Target, an acyl-CoA thioester hydrolase from Actinomycetes: MSFAFPVVPRYAEIDQQGVVFFGHYLTWCDEAMTAFQSAVGYPYPDMIADGVDIQVVHASLDYRASVQWGDLVELGVENEKVGTTSLSTRVTVRRRPSAGEEWEDAVTVQLVHVCVDSTSFTKVPVPARLSEGLAASRG

Starting design, a 65-residue minibinder: NNVDKPKLEAILTDVLLDQVHRPEKPEVRLVRYENNGKVVVMEFLFRHKETGAEFIEIVEFKFHN

Predicted structure:
């Protein structure tokens, strides 16, 4: 199952050349990841109530094209791997100038999160409810 | 051309701190910055004051053509 998260670029995110300043894409990824976690059936508040949090430990963003003011934007989110304490996620930032145009993959993002005890911040196993929801999203 | 380092640092700091959904935010320090024109790397050290726990978060930006 594919998950797509629409984004409307905000005026404050646009630089003087009319394109999204490249640092803002991680903000979009965070929003999309939060929505994705809910969509797979383990919303963030439930995870916190279970005493587990997640932390980004690595993000790699490959910029191939800019997002411009007025673009239609979607973030595709896919779980790639569930480790013992970690999650690997691919986010694809897609843009097009208007409805009816072809999507272009503008930015490809690889994210690694680790699960931690929400109090001590020591690494903990990925909760079964999260790993099962992510596995179902791949199938 | 030139990366606006303070702006990028501020944006990334805010995003990474927002992922810590607690009233007590960790201390954040940029401990490594690299820019060779094609790759920009920012490495942040987070330290939780109450426990002393530390962890590293690395963000890489790779520019193509």
């Amino acid at each position: 199952m594919s998950f797509a998260f629409p984004v409307v670029p905000r005026y404050a995110e646009i630089d003087q050349q009319g394109v999204v300043f490249f640092g803002h894409y991680l903000t979009w990824c965070d929003e999309a990841m939060t929505a994705f976690q809910s969509a797979v059936g383990y919303p963030y508040p439930d995870m916190i109530a279970d005493g587990v949090d997640i932390q980004v430990v690595h993000a790699s963003l490959d910029y191939r094209a800019s997002v411009q003011w007025g673009d239609l934007v979607e973030l595709g989110v896919e779980n790639e791997k569930v480790g013992t304490t970690s999650l690997s996620t691919r986010v694809t930032v897609r843009r097009r100038p208007s409805a009816g145009e072809e999507w272009e993959d503008a930015v490809t993002v690889q994210l690694v999160h680790v699960c931690v005890d929400s109090t001590s911040f020591t690494k903990v196993p990925v909760p079964a409810r999260l790993s099962e929801g992510l596995a179902a999203s791949r199938g | 051309n030139n990366v606006d380092k303070p702006k990028l640092e501020a944006i990334l700091t805010d995003v990474l701190l927002d992922q810590v959904h607690r009233p007590e935010k960790p201390e954040v320090r940029l401990v490594r910055y690299e820019n060779n024109g094609k790759v920009v790397v920012m490495e942040f050290l987070f330290r939780h004051k109450e426990t002393g726990a530390e962890f590293i978060e690395i963000v890489e930006f790779k520019f193509h053509n």

The site is built around an exposed strand of the target, V57 to Y63, which pairs through backbone hydrogen bonds with strand 3 of the binder. Beside it, target F21, F22 and L26 form a hydrophobic patch under the binder's helix 1, and at one end lies a target loop bearing F121. From here on, residues belong to the binder unless marked as the target's.

All structures and outcomes here are computed predictions, and binding has not been measured. Each trial is compared with the parent, the best design up to that point.

## Trial 1: V20L

V20, in the loop after helix 1, only grazes target Q55. With leucine there, computed binding stays level, and the parent is kept. L20 does reach far enough to rest against target Q55, but the added contact appears to be worth little.

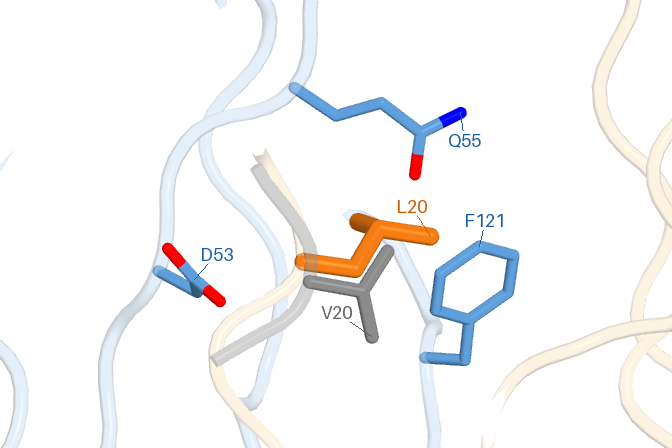
V20L beside target D53, Q55 and F121, with the old side chain gray, the new one orange and target residues blue. Here and below, any dashes link polar atoms that lie close in one sampled model; the text counts only contacts that most of the models share.

## Trial 2: R22Q and E57Y

R22 hydrogen-bonds to the backbone of target S118 and leans on target F121, while E57, in strand 3, touches target V56. The pair is expected to make little difference and is dropped. Q22 nearly lets go of the target loop, whereas Y57 spreads along target V56 to A59. A loss and a gain may cancel, or neither may matter much.

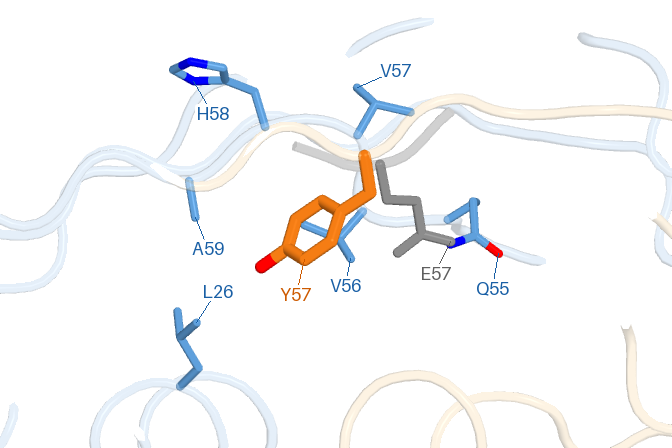
E57Y with target L26 and the strand from Q55 to A59.

## Trial 3: F55H and I58G

In strand 3, F55 lies against target Q55, and I58 covers target H58 while its backbone pairs with target V57 and A59. Together the mutations are predicted to weaken binding. H55 hardly reaches target Q55, and G58 keeps only the backbone bonds. Lost packing is a plausible cause, as is glycine's flexibility in a strand.

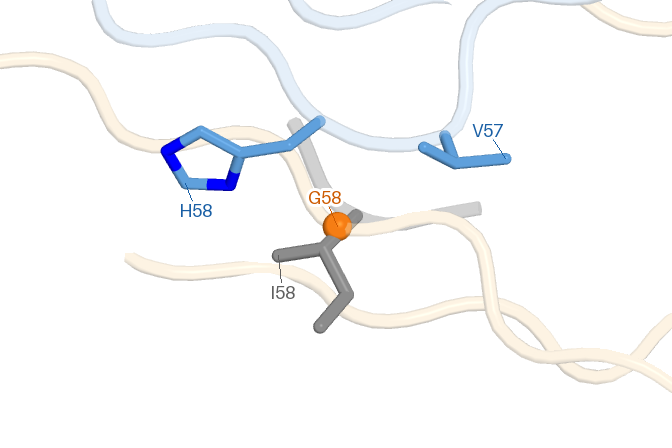
I58G opposite target V57 and H58.

## Trial 4: I11Y and I58N

I11 sits on helix 1 against target F21 and H24, and I58 rests on target H58. Computed binding goes down sharply. Y11 retains only target F21, N58 keeps only its backbone pairing, and V3, K7 and L12 all lose contacts with the hydrophobic patch. The bulky tyrosine may unseat the helix, though its effect cannot be separated from that of asparagine, a poor strand former.

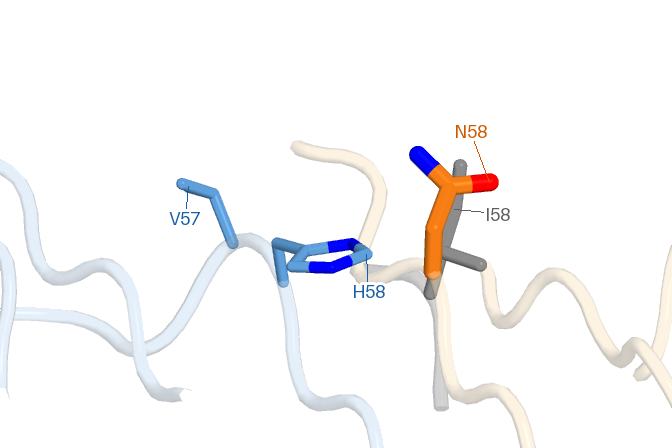
I58N with target V57 and H58.

## Trial 5: V20Q and I58L

This trial alters V20, at the fringe of target Q55, and I58, over target H58. The combination is expected to hurt. The backbone of Q20 bonds to target D30, and L58 preserves the contacts of isoleucine, so the local picture does not explain the decline. Farther away, V3, K7 and I11 lose contact with target F22, F21 and H24 respectively, which suggests a less favorable seating of the helix.

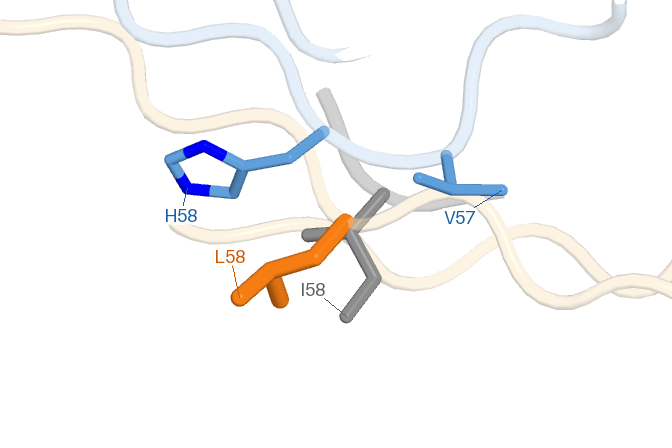
I58L next to target V57 and H58.

## Trial 6: E9R and R22L

E9, on helix 1, has no lasting contact with the target, and R22 engages target S118 and F121. Predicted binding is essentially unchanged, so the starting design remains the parent. L22 trades the hydrogen bond for packing against target S118, T119 and F121. As in trial 2, the arginine seems dispensable.

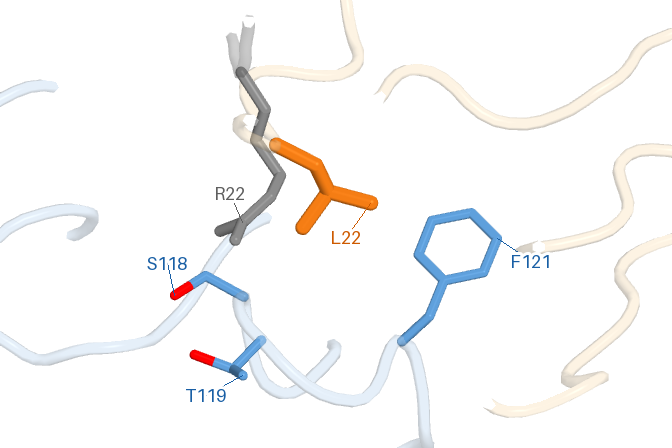
R22L by target S118, T119 and F121.

## Trial 7: K7S

K7 lays its long side chain from helix 1 against target F21. Shortening it to serine is predicted to strengthen binding, and this variant becomes the parent. S7 makes no steady contact itself, but V3 now touches target F21 and H21 bonds to target D30, while I11, L12 and V15 each lose a contact. The gain belongs to this one mutation, yet its mechanism is unclear. Perhaps the smaller residue leaves more room around target F21.

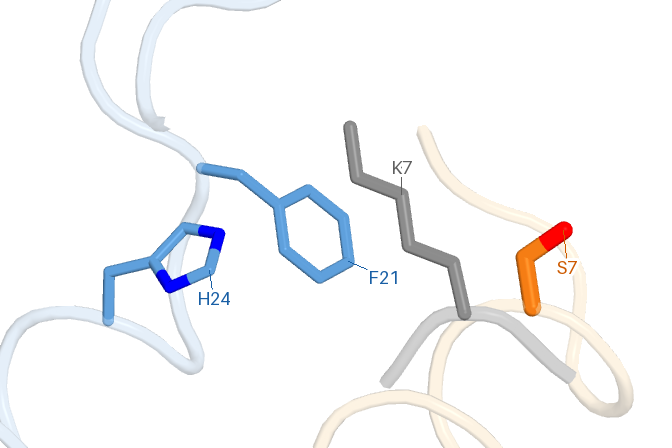
K7S near target F21 and H24.

## Trial 8: F61R and F63I

Both phenylalanines project from strand 3 onto target F22 and Y63, and F61 also meets target L61. Replacing them is expected to hurt badly. The binder adopts a different pose in which neither new residue holds a contact. The two rings probably anchor the original arrangement, and a charged arginine would suit that hydrophobic cluster poorly, although neither mutation is tested alone.

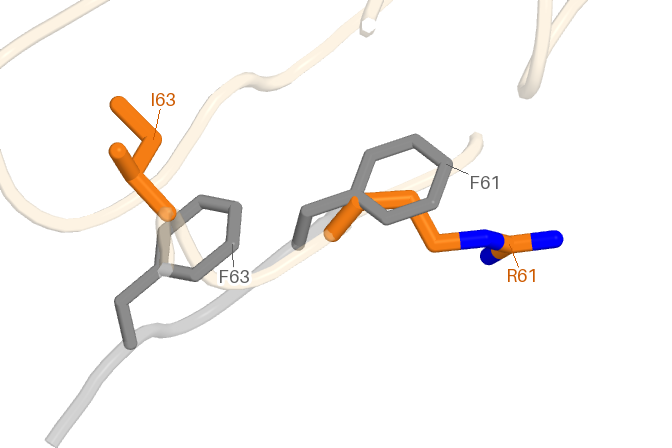
F61R and F63I, with the old binder superimposed on the new pose.

## Trial 9: T51L and K62Q

T51, in a loop, brushes target T119. K62 pairs its backbone with target L61 and Y63 and lays its side chain along target D62. Computed binding goes down, and the parent stays. L51 picks up target F121, but Q62 leaves target D62, and E60 loses its hydrogen bond to target H58. Removing a positive charge beside an aspartate may be part of the cost.

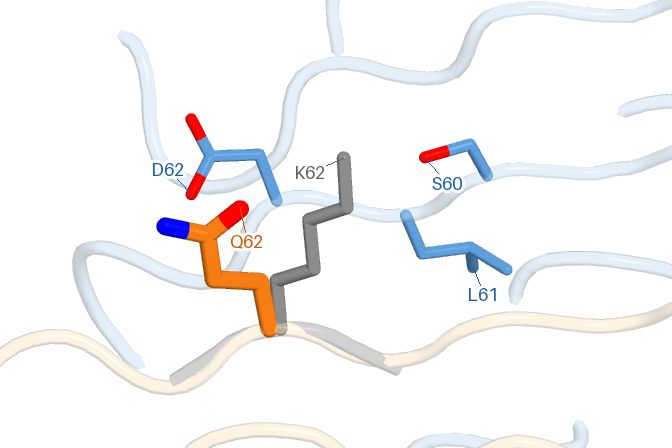
K62Q across from target S60, L61 and D62.

## Trial 10: F46M and E57V

F46, in strand 2, makes no consistent contact, while E57 lies against target V56 and V57. Computed binding goes up, and both mutations are carried forward. M46 reaches target Q55, the new valine keeps the glutamate's two partners, and I11 settles against target G23 and H24. Flexible methionine may fit where a ring cannot, and valine suits both a strand and nonpolar neighbors. Either could account for the gain.

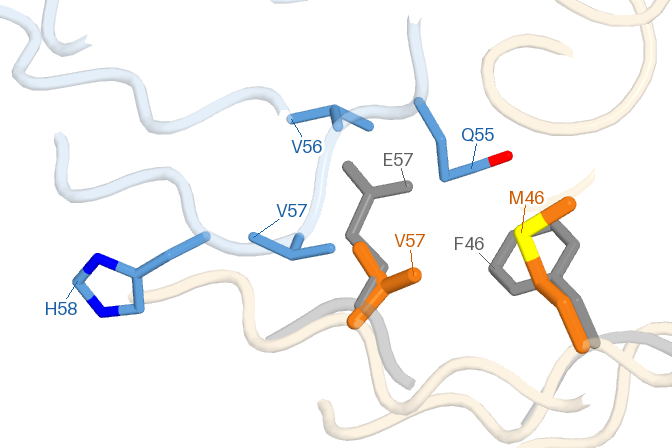
E57V and F46M with the target strand from Q55 to H58.

## Trial 11: M46N and H64E

M46 rests on target Q55. H64, at the end of strand 3, hydrogen-bonds to target D62, touches target R64 and pairs its backbone with target Y63. This variant is predicted to bind more weakly than the parent. The shorter N46 barely reaches target Q55, and although E64 forms a salt bridge with target R64, it also puts a negative charge near target D62. Repulsion, lost packing or both may outweigh the bridge.

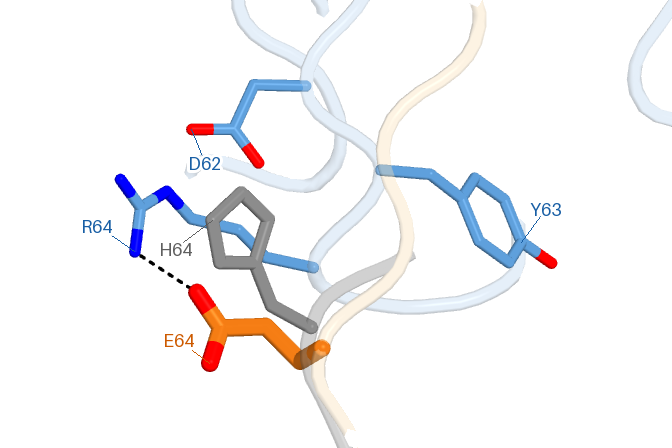
H64E among target D62, Y63 and R64.

## Trial 12: F63W and H64M

F63 sits against target F22 and Y63, and H64 against target D62 and R64. The substitutions are expected neither to help nor to hurt, and are not kept. W63 holds both aromatic partners, while M64 gives up the side-chain hydrogen bond but lies along target D62 to R64. Position 63 apparently has room for a larger ring.

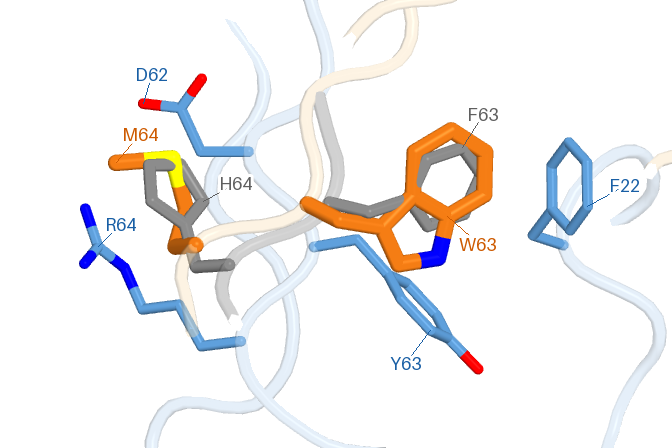
H64M and F63W with target F22, D62, Y63 and R64.

## Trial 13: E60T and F63M

E60 hydrogen-bonds to target H58 and pairs its backbone with target A59 and L61, and F63 contacts target F22 and Y63. Here the prediction is for weaker binding. T60 keeps the pairing and touches target S60 but loses the histidine, and M63 holds only target F22. Since tryptophan keeps both partners in trial 12, the missing ring is a reasonable suspect, though the threonine may contribute.

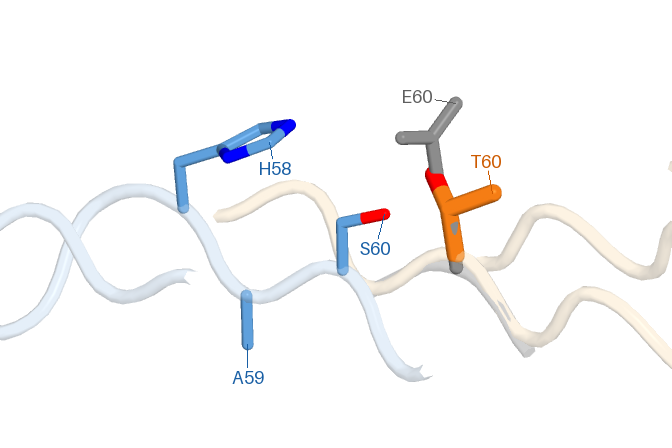
E60T facing target H58, A59 and S60.

## Trial 14: F55L

In the current parent, F55 nestles among target Q55, V114, V116 and F121. Leucine leaves computed binding about where it was, so phenylalanine stays. L55 contacts target Q55, V57, V114, F121 and K123, which suggests that hydrophobic bulk is enough here and aromaticity is optional.

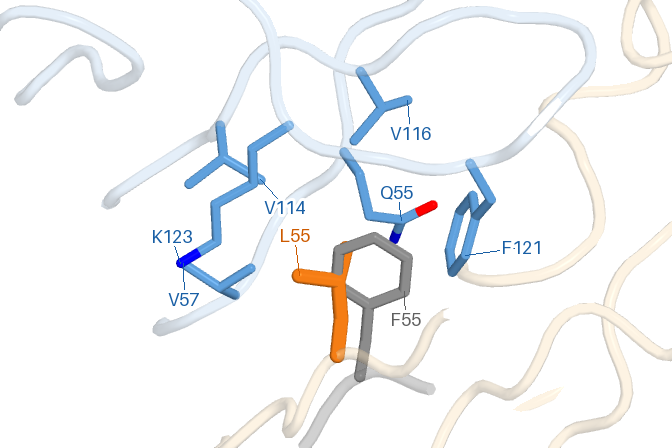
F55L amid target Q55, V57, V114, V116, F121 and K123.

## Trial 15: V57S and E60V

The binder's V57 touches target V56 and V57, and E60 bonds to target H58. Changing both is predicted to weaken binding. S57 finds a hydrogen bond to the backbone of target V56, while V60 retains only the strand pairing. Serine may be a poor exchange for nonpolar packing, and this is also the second decline that involves removing E60.

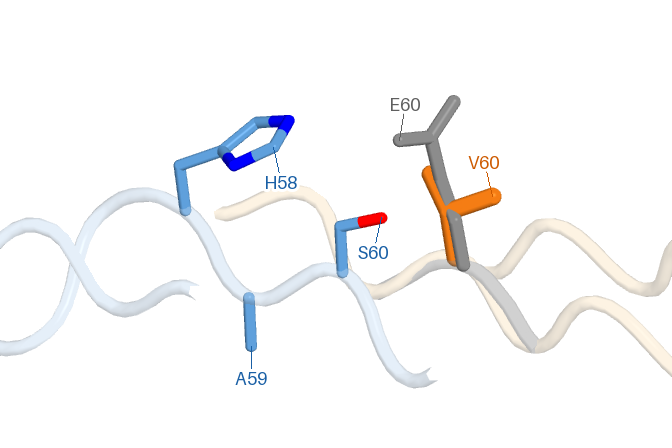
E60V alongside target H58, A59 and S60.

## Trial 16: D18R and P26V

Neither D18, in helix 1, nor P26, in strand 1, has a steady contact in the parent, although D18 lies near the like-charged target D30 in the starting design. The pair is expected to help, and both mutations enter the parent. V26 packs against target F121, which M46 now also reaches as R22 withdraws, and H21 engages target I48 and D53. R18 merely skims target T27. Better enclosure of the target's F121 ring is one likely reason, and less negative charge near target D30 is another.

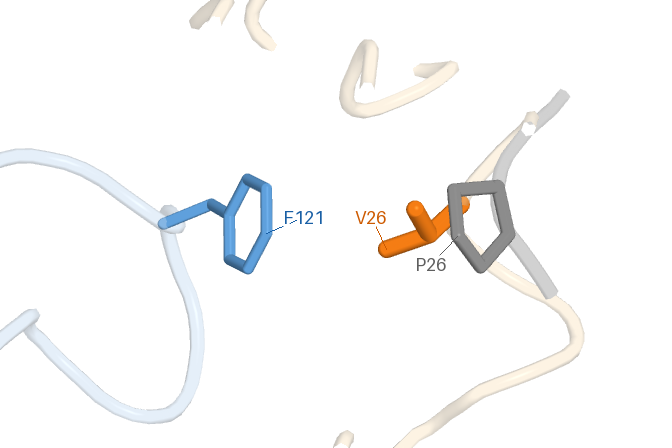
P26V beside target F121.

## Trial 17: I58T and K62R

I58 covers target H58, while K62 bonds to target S60 and lies along target D62. Computed binding hardly moves, and the parent is retained. R62 adds a salt bridge to target D62, but target H58 loses both its packing against position 58 and its bond to E60. These effects may offset each other.

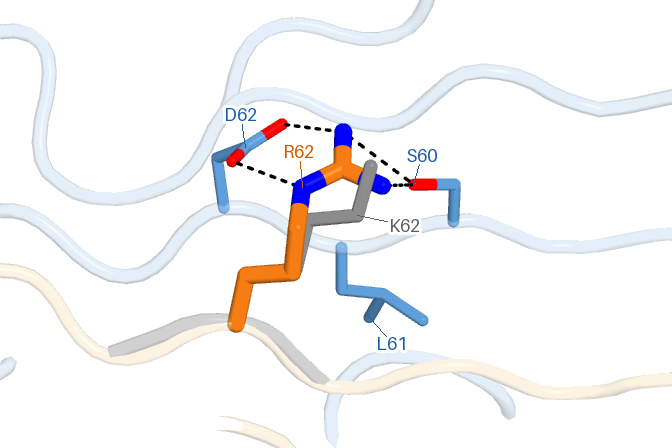
K62R with target S60, L61 and D62.

## Trial 18: I58Y and V59M

These neighbors point to opposite faces of strand 3, I58 toward target H58 and V59 toward target L26. Enlarging both has no clear effect on predicted binding, and neither is adopted. Each new side chain keeps its predecessor's partner, and E60 switches its hydrogen bond from target H58 to target S60. The interface seems to accommodate the extra bulk without profiting from it.

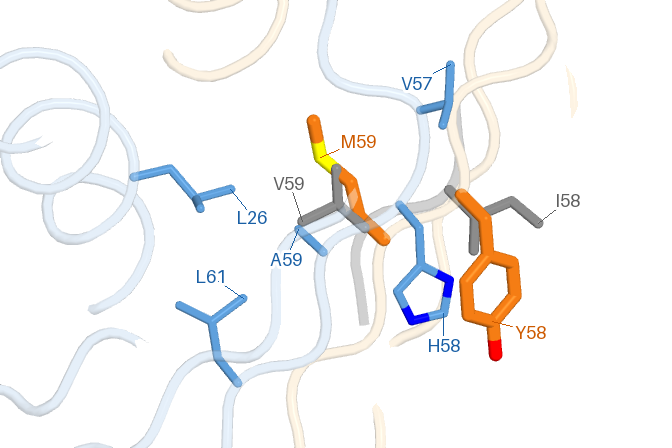
I58Y and V59M with target L26, V57, H58, A59 and L61.

## The final design

The best design overall comes from trial 16. It carries K7S, D18R, P26V, F46M and E57V, its predicted binding is far better than that of the start, and its interface is modelled with confidence.

Final sequence: NNVDKPSLEAILTDVLLRQVHRPEKVEVRLVRYENNGKVVVMEFLMRHKETGAEFIVIVEFKFHN

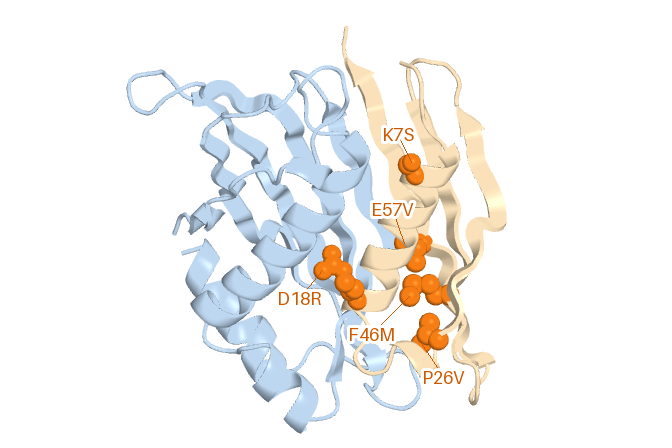
The final complex, with the target pale blue, the binder pale orange and side chains that differ from the start as orange spheres.

## What the target wants

The predictions favor a binder strand that pairs with target V57 to Y63 through the backbone of positions 58, 60, 62 and 64. On its hydrophobic face they favor aromatic rings at 61 and 63, against target F22 and Y63, with nonpolar residues serving well at 57 and 59. Helix 1 covers the adjoining patch with L8, I11, L12 and V15, and serine is preferred to lysine at 7.

The strand's other face meets polar target residues. Glutamate at 60 and a positive residue at 62 appear best suited, although the bond from E60 to target H58 can be lost without a net penalty. Histidine or methionine is acceptable at 64, as are isoleucine, threonine and tyrosine at 58 in the combinations tried. Around target F121, the favored design gathers hydrophobic side chains from all three strands: V26, M46, and phenylalanine or leucine at 55.

Above all, the predictions argue against removing both rings at 61 and 63, or combining tyrosine at 11 with asparagine at 58. They also disfavor variants with small polar residues at 46 or 57, glycine at 58, or an acid at 64 beside target D62. These warnings come from paired mutations, so they apply more firmly to the combinations than to any single residue.